# An antibody Fv against a Rhizobium DUF736 family protein

Target, a DUF736 family protein from Rhizobium: MKIGRFERTEQGFKGRIITLECQSEKVEIRSKKEEGAYDVLINGADVGYAKVSGVDRDVIVVQIDDPSFDAPIEAQLRPDGIWFALERKRS

Starting antibody Fv: VH: QVQLVESGGGVVQPGRSLRLSCAASGFTFSIHPMHWVRQAPGKGLEWVALIDYYGSKQYYSDSVKGRFTISRDNSKNTLYLQLKSLRPDDTAVYYCVGQLAPSPPGSPEHWGQGTLVTVSS VL: DIQMTQSPSSLSASIGDRVTITCRASRHIDDFLNWYQHKPGRAPKLLIYETSNLQAGVPSRFSGSGSGTDFTFTISSLQPEDFATYYCQQYDGKSTAFGGGTKVDIK

In silico complex, binder last:
Amino acid sequence: MKIGRFERTEQGFKGRIITLECQSEKVEIRSKKEEGAYDVLINGADVGYAKVSGVDRDVIVVQIDDPSFDAPIEAQLRPDGIWFALERKRS
Amino acid sequence: QVQLVESGGGVVQPGRSLRLSCAASGFTFSIHPMHWVRQAPGKGLEWVALIDYYGSKQYYSDSVKGRFTISRDNSKNTLYLQLKSLRPDDTAVYYCVGQLAPSPPGSPEHWGQGTLVTVSS
Amino acid sequence: DIQMTQSPSSLSASIGDRVTITCRASRHIDDFLNWYQHKPGRAPKLLIYETSNLQAGVPSRFSGSGSGTDFTFTISSLQPEDFATYYCQQYDGKSTAFGGGTKVDIK
């Protein structure tokens, strides 16, 4: 299920997330010094992390958590034309 | 400073092939999708093709699908367009374009100066 | 491919005039619609992105509006440097389409 859309930036990715648990037009997936590792910020607050997939280097695995969530949001960021789609994993 | 420089245009006969190149500098080429846009004499702008940042997927306008191939070499910061089975109505100035749709919104858009392809008998 | 019908194809206007250009999409589109200015011998210049947002460094006399299938571009008070051809451009992230263009000439 697609829950977000992102654009590539020099510092990582910038975009939006729209789910029942999380709705923001100001989401950033910001590169860390460690290669393939990212922080996830929503409205400037650090709420998660992301990492390049060990299986497919075109995919970034994203986890976002907040005390109000029943469980962490787990998703994959994949290229989609000029954008990147954030797709939630269903368990 | 950002530069996109197209080359490879010229005069060719119908049915022949050409390869266009676009040399990029002044930005991180490998993290940008790239486009070709063309303009025939006395006509408007026409989008031709898009390639994603890794070169894994390509998208074409209906007018060129099956005849043109877009590709990129990120190690050389170069975008390519292979034009096959050329027709007189492919005559145009061909532009290399980065960020044809802004990414992020409000970012500068980058166009090359264009290279002229003339297809005539 | 989506078709963008741009009207008028040309117009004549005087300095100071209000100019209005329209684009109609062949089907409903999101707000991913841009407006470009193109002068002979130069690269096209983005003026308006995502329907109504002014690109940095573009004068405020340029504006855009619309939704769905109908989009409008306006120059509130035409200046000498505004004589050019204008294009709408729709995109969906994988493909794009330009309108046929509107040439704005001196009356």
């Amino acid at each position: 299920m697609k829950i977000g859309r992102f654009e590539r930036t020099e510092q990582g990715f910038k975009g939006r997330i729209i789910t029942l648990e999380c709705q923001s037009e100001k989401v950033e997936i910001r590169s860390k010094k460690e290669e393939g590792a990212y922080d996830v910020l929503i409205n400037g607050a650090d709420v998660g992390y992301a990492k390049v997939s060990g299986v497919d280097r075109d995919v970034i695995v994203v986890q976002i958590d907040d005390p109000s969530f029943d469980a962490p949001i787990e998703a994959q960021l994949r290229p989609d034309g000029i954008w990147f789609a954030l797709e939630r994993k269903r368990s | 400073q950002v530069q996109l420089v197209e080359s490879g245009g010229g005069v060719v006969q119908p049915g022949r092939s050409l390869r266009l190149s676009c040399a990029a500098s002044g930005f991180t080429f490998s993290i940008h999708p790239m486009h070709w846009v063309r303009q025939a004499p006395g006509k408007g702008l026409e989008w031709v093709a898009l390639i994603d940042y890794y070169g894994s997927k390509q998208y074409y306008s209906d007018s060129v699908k099956g005849r043109f191939t877009i590709s990129r070499d990120n190690s050389k910061n170069t975008l390519y367009l292979q034009l096959k089975s050329l027709r007189p109505d492919d005559t145009a100035v061909y532009y290399c374009v980065g960020q044809l749709a802004p990414s992020p919104p409000g970012s500068p858009e980058h166009w090359g100066q264009g290279t002229l392809v003339t297809v005539s008998s | 491919d989506i078709q963008m019908t741009q009207s008028p194809s040309s117009l004549s206007a005087s300095i100071g005039d209000r100019v209005t250009i329209t684009c109609r999409a062949s089907r409903h589109i999101d707000d991913f619609l841009n407006w470009y200015q193109h002068k002979p011998g130069r690269a096209p210049k983005l003026l308006i992105y995502e329907t109504s947002n002014l690109q940095a460094g573009v004068p405020s006399r340029f504006s855009g509006s619309g939704s769905g299938t109908d989009f409008t571009f306006t120059i509130s008070s035409l200046q000498p440097e505004d004589f050019a051809t204008y294009y709408c451009q729709q995109y969906d992230g994988k493909s794009t389409a330009f309108g046929g263009g509107t040439k704005v000439d001196i009356k």

The site combined target strands bearing R5, E7, R8, K14, R16 and W83 with loop residues E25, G81 and I82. Initially, VH P33, VH L50 and VL Y91 lay against I82, VL F32 met R5 and W83, and VL K94 formed a salt bridge with D80.

Binder residues are labelled VH or VL, target residues have no prefix, and numbering is sequential along each chain. All structures and binding effects here were computed, not measured. The parent sequence means the best design up to that point.

## 1. VL G93->I

VL G93->I was expected to weaken binding greatly. The glycine had made a backbone-to-backbone hydrogen bond with I82, and the mutant could not be placed reliably on the target. Such a close approach may leave little room for a branched side chain. The parent sequence was kept.

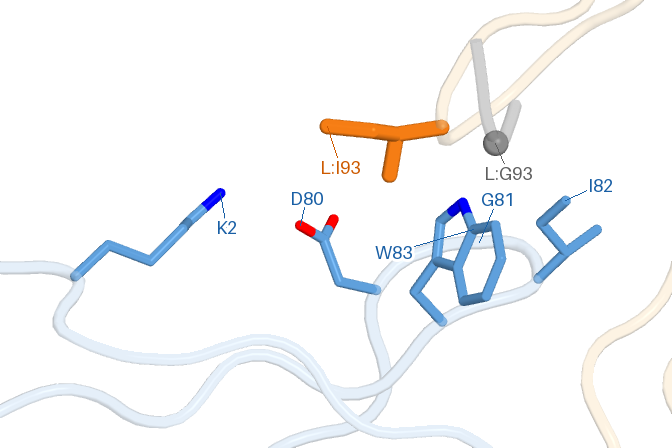
VL G93->I near target D80, G81, I82 and W83, with the old side chain gray, the new one orange and target residues blue. Throughout, dashed lines are the polar contacts of just the one model drawn; the text goes by what most predictions agree on, which may be fewer bonds.

## 2. VL F32->W + VL G93->R

In terms of predicted binding, VL F32->W + VL G93->R was a large step backward. Again no dependable binding mode emerged, and the mutations were dropped. Replacing VL G93 was the common factor with design 1, although a larger ring beside R5 and W83 may also have interfered.

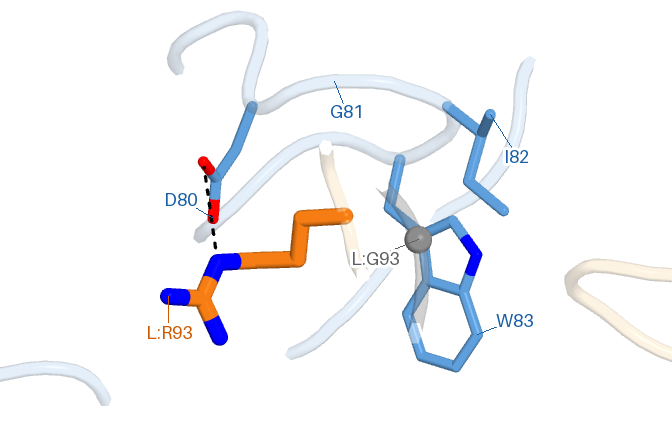
VL G93->R near target D80, G81, I82 and W83.

## 3. VH P105->G + VL Y91->F

Introducing VH P105->G + VL Y91->F gave tighter predicted binding. The proline had made no lasting contact, whereas the glycine hydrogen-bonded through its backbone to E7 and K14. The binder shifted, settling VH P104 against R5, F6 and W83. VL F91 retained the tyrosine's contacts with I82 and W83. Added flexibility in CDR-H3 plausibly helped, though the mutations were not separated here. Both were carried forward.

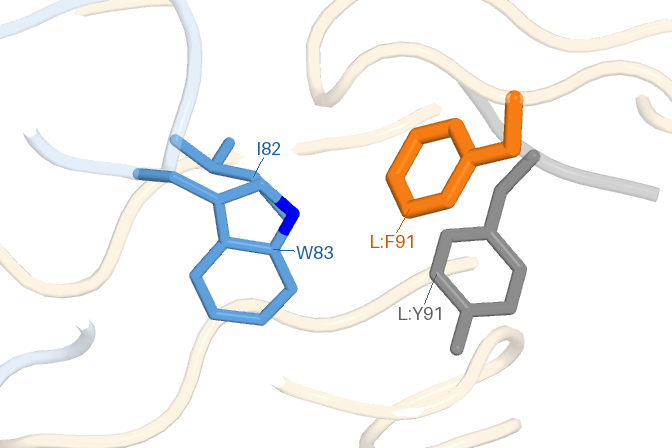
VL Y91->F beside target I82 and W83.

## 4. VH P102->A + VL F32->D + VL N53->R + VL T96->S

The modelled affinity of VH P102->A + VL F32->D + VL N53->R + VL T96->S was higher than that of the parent sequence. VL D32 turned a glancing contact with R5 into a salt bridge. VL R53 formed another with E25, where asparagine had made no steady contact, although it also approached the like-charged R16. VH A102 still grazed W83, and VL S96 stayed off the target. Charge pairing was a likely explanation, and all four mutations were kept.

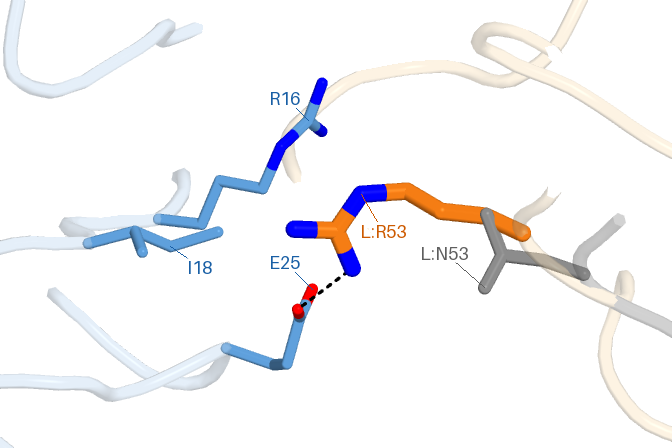
VL N53->R near target R16, I18 and E25.

## 5. VH D52->R

For VH D52->R, the computed verdict was essentially unchanged binding. The aspartate had only brushed I82, while the longer arginine lay along G81 and I82. However, VH Y53 lost contact with R8 and VH P104 with E7, perhaps cancelling any gain. The parent sequence stood.

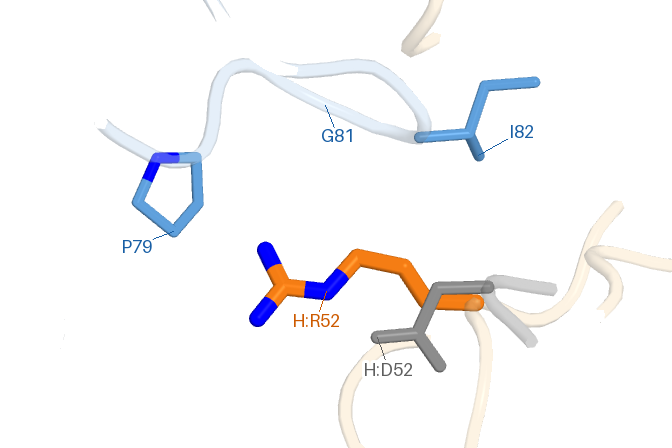
VH D52->R near target P79, G81 and I82.

## 6. VH T28->R + VH Y59->K + VH S107->A + VL Y49->W

Once VH T28->R + VH Y59->K + VH S107->A + VL Y49->W was in place, the binder was predicted to hold the target more loosely. VH R28 exchanged a hydrogen bond to E10 for a salt bridge, but VH A107 lacked the hydroxyl that had bonded to E7. VH S103 also released E7. VH K59 gave up light contacts with G81 and I82, and VL W49 skimmed R16 instead of E25. The new charge pair apparently could not offset the losses, and the set was discarded.

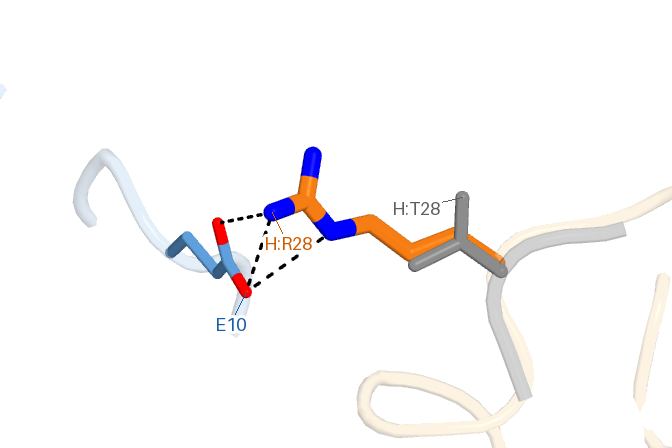
VH T28->R beside target E10, with the old binder laid onto the new pose.

## 7. VH H32->Y

VH H32->Y was expected to improve binding, and it joined the parent sequence. Neither histidine nor tyrosine touched the target consistently, so direct contacts did not explain the gain. The backbone bond from VH G105 to K14, which had lapsed, reappeared, suggesting an indirect effect on CDR-H3.

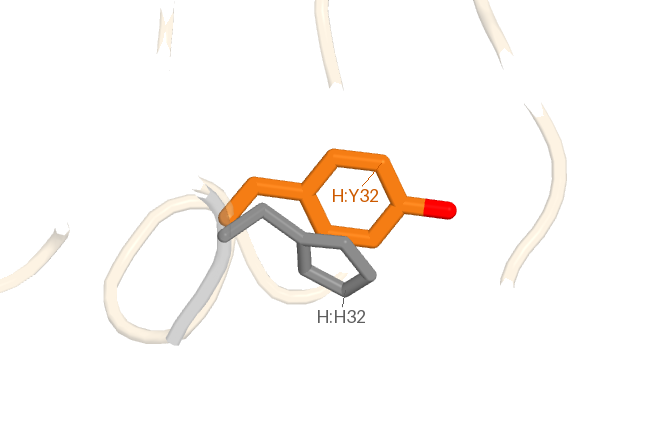
VH H32->Y, with no target residue close enough to be drawn.

## 8. VH Y53->M + VH A102->L

In predicted binding, VH Y53->M + VH A102->L fell behind the parent sequence. The tyrosine had reached both R8 and F84, but methionine kept only R8. Leucine, despite its size, still just grazed W83. The VH G105 bond to K14 and a salt bridge from VL E50 to R5 also disappeared, possibly accounting for the decline. Neither mutation was retained.

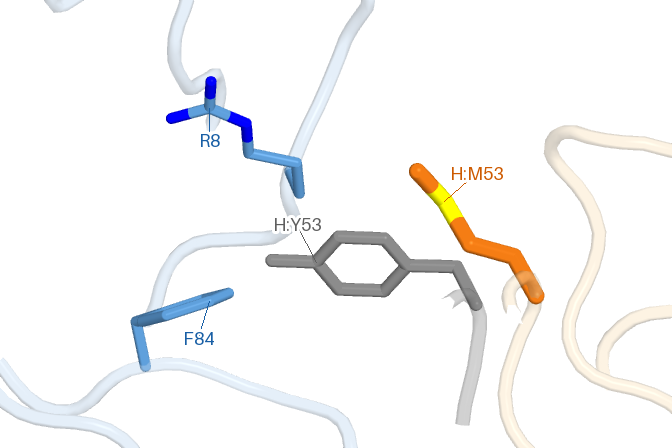
VH Y53->M near target R8 and F84.

## 9. VH Y54->Q + VL F91->P

Introducing VH Y54->Q + VL F91->P gave much looser binding in the model. The glutamine merely traded a faint contact with R8 for one with D58. The proline lost the phenylalanine's hold on I82 and scarcely reached W83, while VH K57 lost its hydrogen bond to the G81 backbone. Removing a ring from this hydrophobic patch seemed the likelier cause. The pair was set aside.

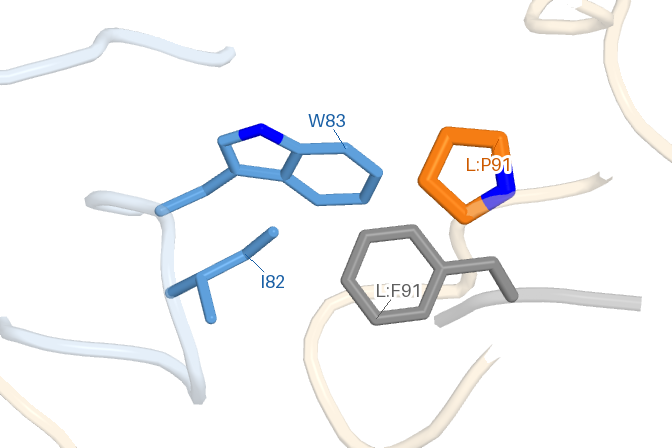
VL F91->P beside target I82 and W83.

## 10. VH S103->I + VH P104->D

The VH S103->I + VH P104->D variant had far lower predicted affinity and was not kept. Isoleucine rested against E7 and R16 but could not reproduce the serine's hydrogen bond to E7. Aspartate gained a salt bridge with K14 while surrendering the proline's fit against R5, F6, E7 and W83. VH G105 and VH S107 lost their bonds to E7 too. An isolated charge pair was apparently a poor substitute for a well-seated loop.

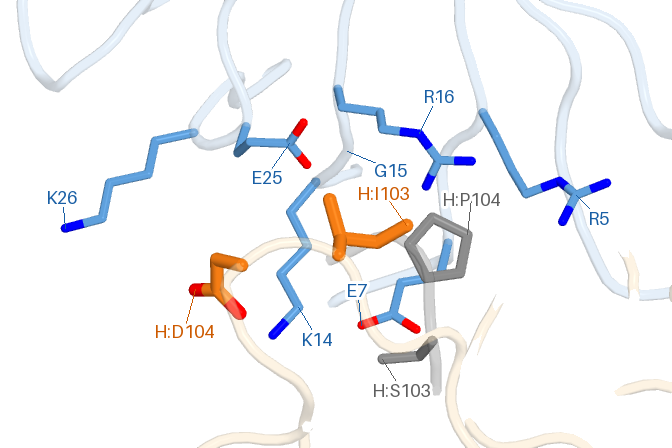
VH S103->I + VH P104->D near target R5, E7, K14 and R16, with the old binder laid onto the new pose.

## 11. VH D52->H + VH Y53->L + VH G105->A + VL F91->V

For VH D52->H + VH Y53->L + VH G105->A + VL F91->V, the computed verdict was greatly weakened binding. VH H52 gained contact with P79 and a hydrogen bond to the G81 backbone, and VL V91 still touched I82 and W83. However, VH L53 kept F84 without R8, and VH A105 lost the glycine's backbone bonds to E7 and K14. The binder shifted, taking VH P33 away from I82. No single mutation could be blamed, and all were dropped.

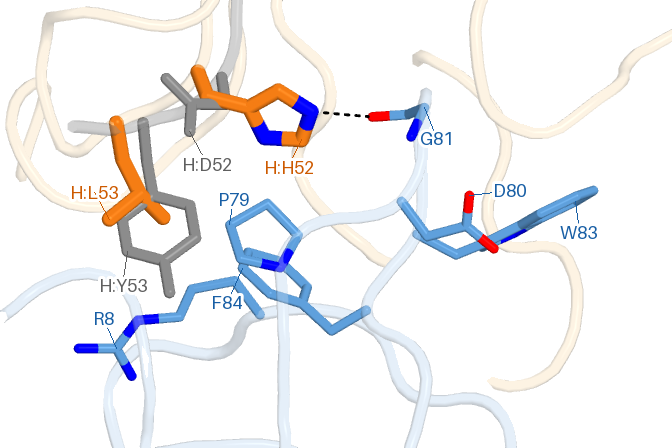
VH D52->H + VH Y53->L near target R8, P79, G81 and F84, with the old binder laid onto the new pose.

## 12. VH S103->F

With VH S103->F in place, the binder was predicted to bind more loosely. The ring gave up the serine's hydrogen bond to E7 and spread over R5, F6, E7 and W83, while VH P104 lost R5 and F6. It seemed to compete for a surface its neighbour already covered. The serine was retained.

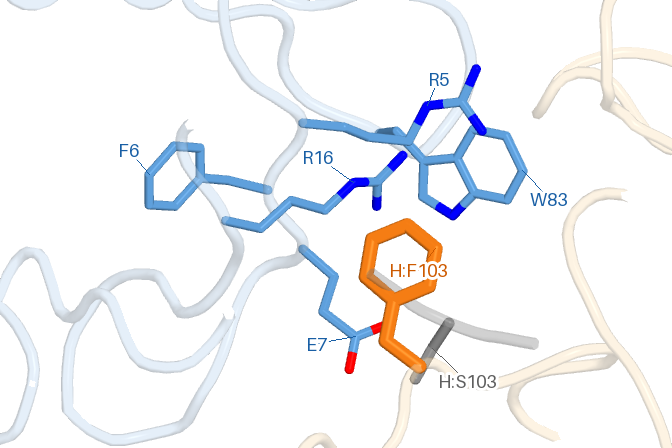
VH S103->F near target R5, F6, E7 and W83.

## 13. VH I31->T + VH Y53->K

VH I31->T + VH Y53->K was expected to strengthen binding. The threonine relinquished the isoleucine's contacts with T9 and E10, and VH T28 also left E10. The lysine replaced the tyrosine's packing against R8 and F84 with a hydrogen bond to the R8 backbone, which methionine and leucine side chains cannot make. VH G105 lost its bond to E7, but VH D52 closed on I82, VL Y49 bonded to E25 and VL R53 met I18. Letting go of one edge may have seated the rest better. Both mutations were carried forward.

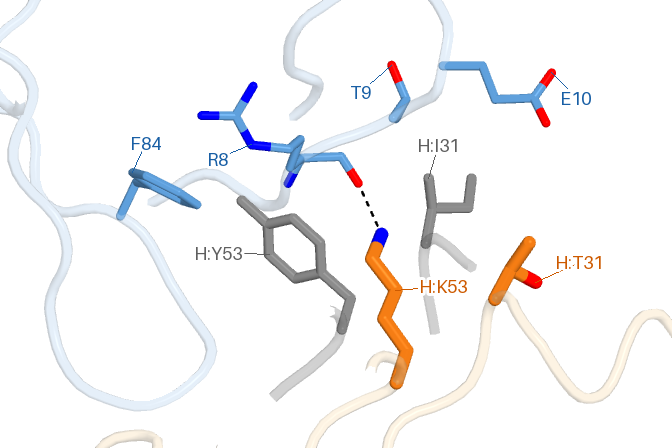
VH I31->T + VH Y53->K near target R8, T9, E10 and F84.

## 14. VH L50->I + VH K57->F + VH A102->K + VH G105->S

In terms of modelled binding, VH L50->I + VH K57->F + VH A102->K + VH G105->S was a step backward. VH I50 preserved contact with I82, VH K102 made only glancing contacts, and VH S105 hydrogen-bonded to E7, which the glycine by then only brushed. VH F57 lay against G81 and I82 but forfeited the lysine's bond to the G81 backbone, and VL K94 lost its salt bridge with D80. These polar losses may have outweighed the gains. The parent sequence stood.

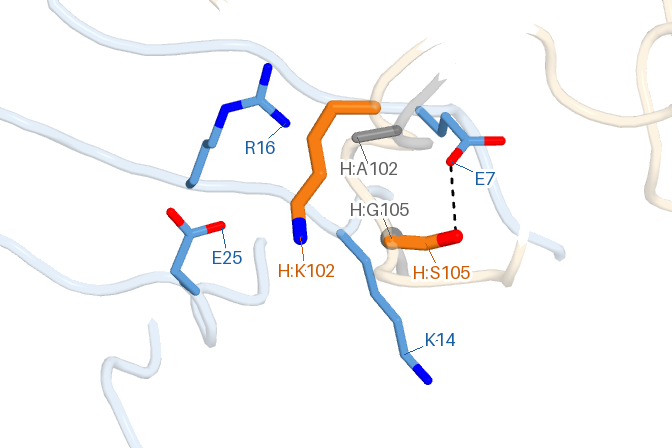
VH A102->K + VH G105->S near target E7, K14, R16 and E25.

## 15. VH G105->P

Introducing VH G105->P gave far looser predicted binding, so the glycine stayed. The restored proline skimmed R16 and E25 instead of E7 and K14. VH P104 came away from R5 and F6, and VL Y49 lost its bond to E25. Since the glycine's own contacts had been slight, its value probably lay in the loop shape it allowed, consistent with design 3.

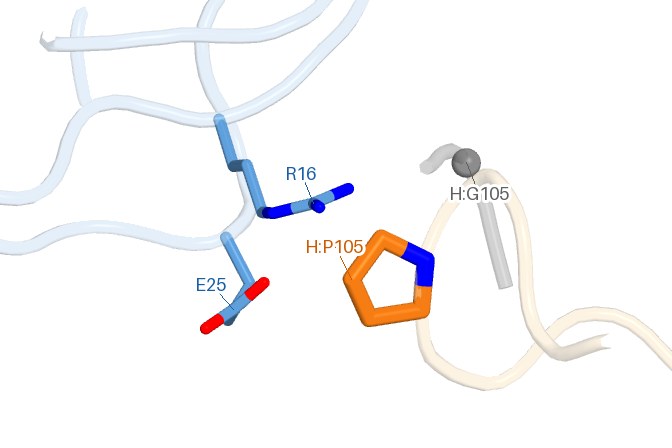
VH G105->P near target R16 and E25, with the old binder laid onto the new pose.

## What the target wants from a binder

Design 13 was the best overall, with a confidently modelled interface and far stronger predicted binding than the starting Fv. It combined the mutations of designs 3, 4, 7 and 13.

Final sequence: VH: QVQLVESGGGVVQPGRSLRLSCAASGFTFSTYPMHWVRQAPGKGLEWVALIDKYGSKQYYSDSVKGRFTISRDNSKNTLYLQLKSLRPDDTAVYYCVGQLAASPGGSPEHWGQGTLVTVSS VL: DIQMTQSPSSLSASIGDRVTITCRASRHIDDDLNWYQHKPGRAPKLLIYETSRLQAGVPSRFSGSGSGTDFTFTISSLQPEDFATYYCQQFDGKSSAFGGGTKVDIK

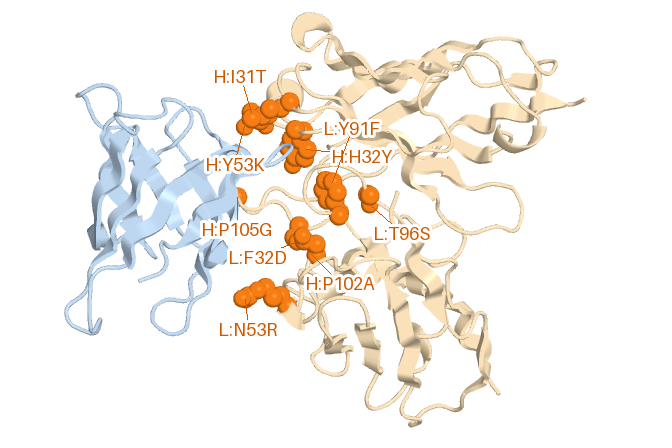
The whole final complex, with the target pale blue, the binder pale orange and side chains that differ from the start as orange spheres.

The predictions favored a hydrophobic center, with VH P33 and VH L50 against I82, an aromatic VL F91 against W83, and compact VH P104 over R5, F6, E7 and W83. Glycine was preferred at VL 93, where the backbone bonded to I82, and at VH 105, where it probably let CDR-H3 settle. Tyrosine was favored at VH 32 despite making no steady contact.

Around this center, the preferred design matched charges: acidic VL D32 with R5, VL E50 with R5 and R16, basic VL R53 with E25, and VL K94 with D80. VH K53 and VH K57 hydrogen-bonded to the backbones of R8 and G81, and VL Y49 to E25. Several of these residues were never varied alone, so their individual contributions remained uncertain.

The predictions argued against large side chains at VL 93, bulky hydrophobic ones at VH 103 and proline at VH 105. Less directly, they discouraged removing the ring at VL 91 or adding salt bridges at the expense of existing packing and hydrogen bonds.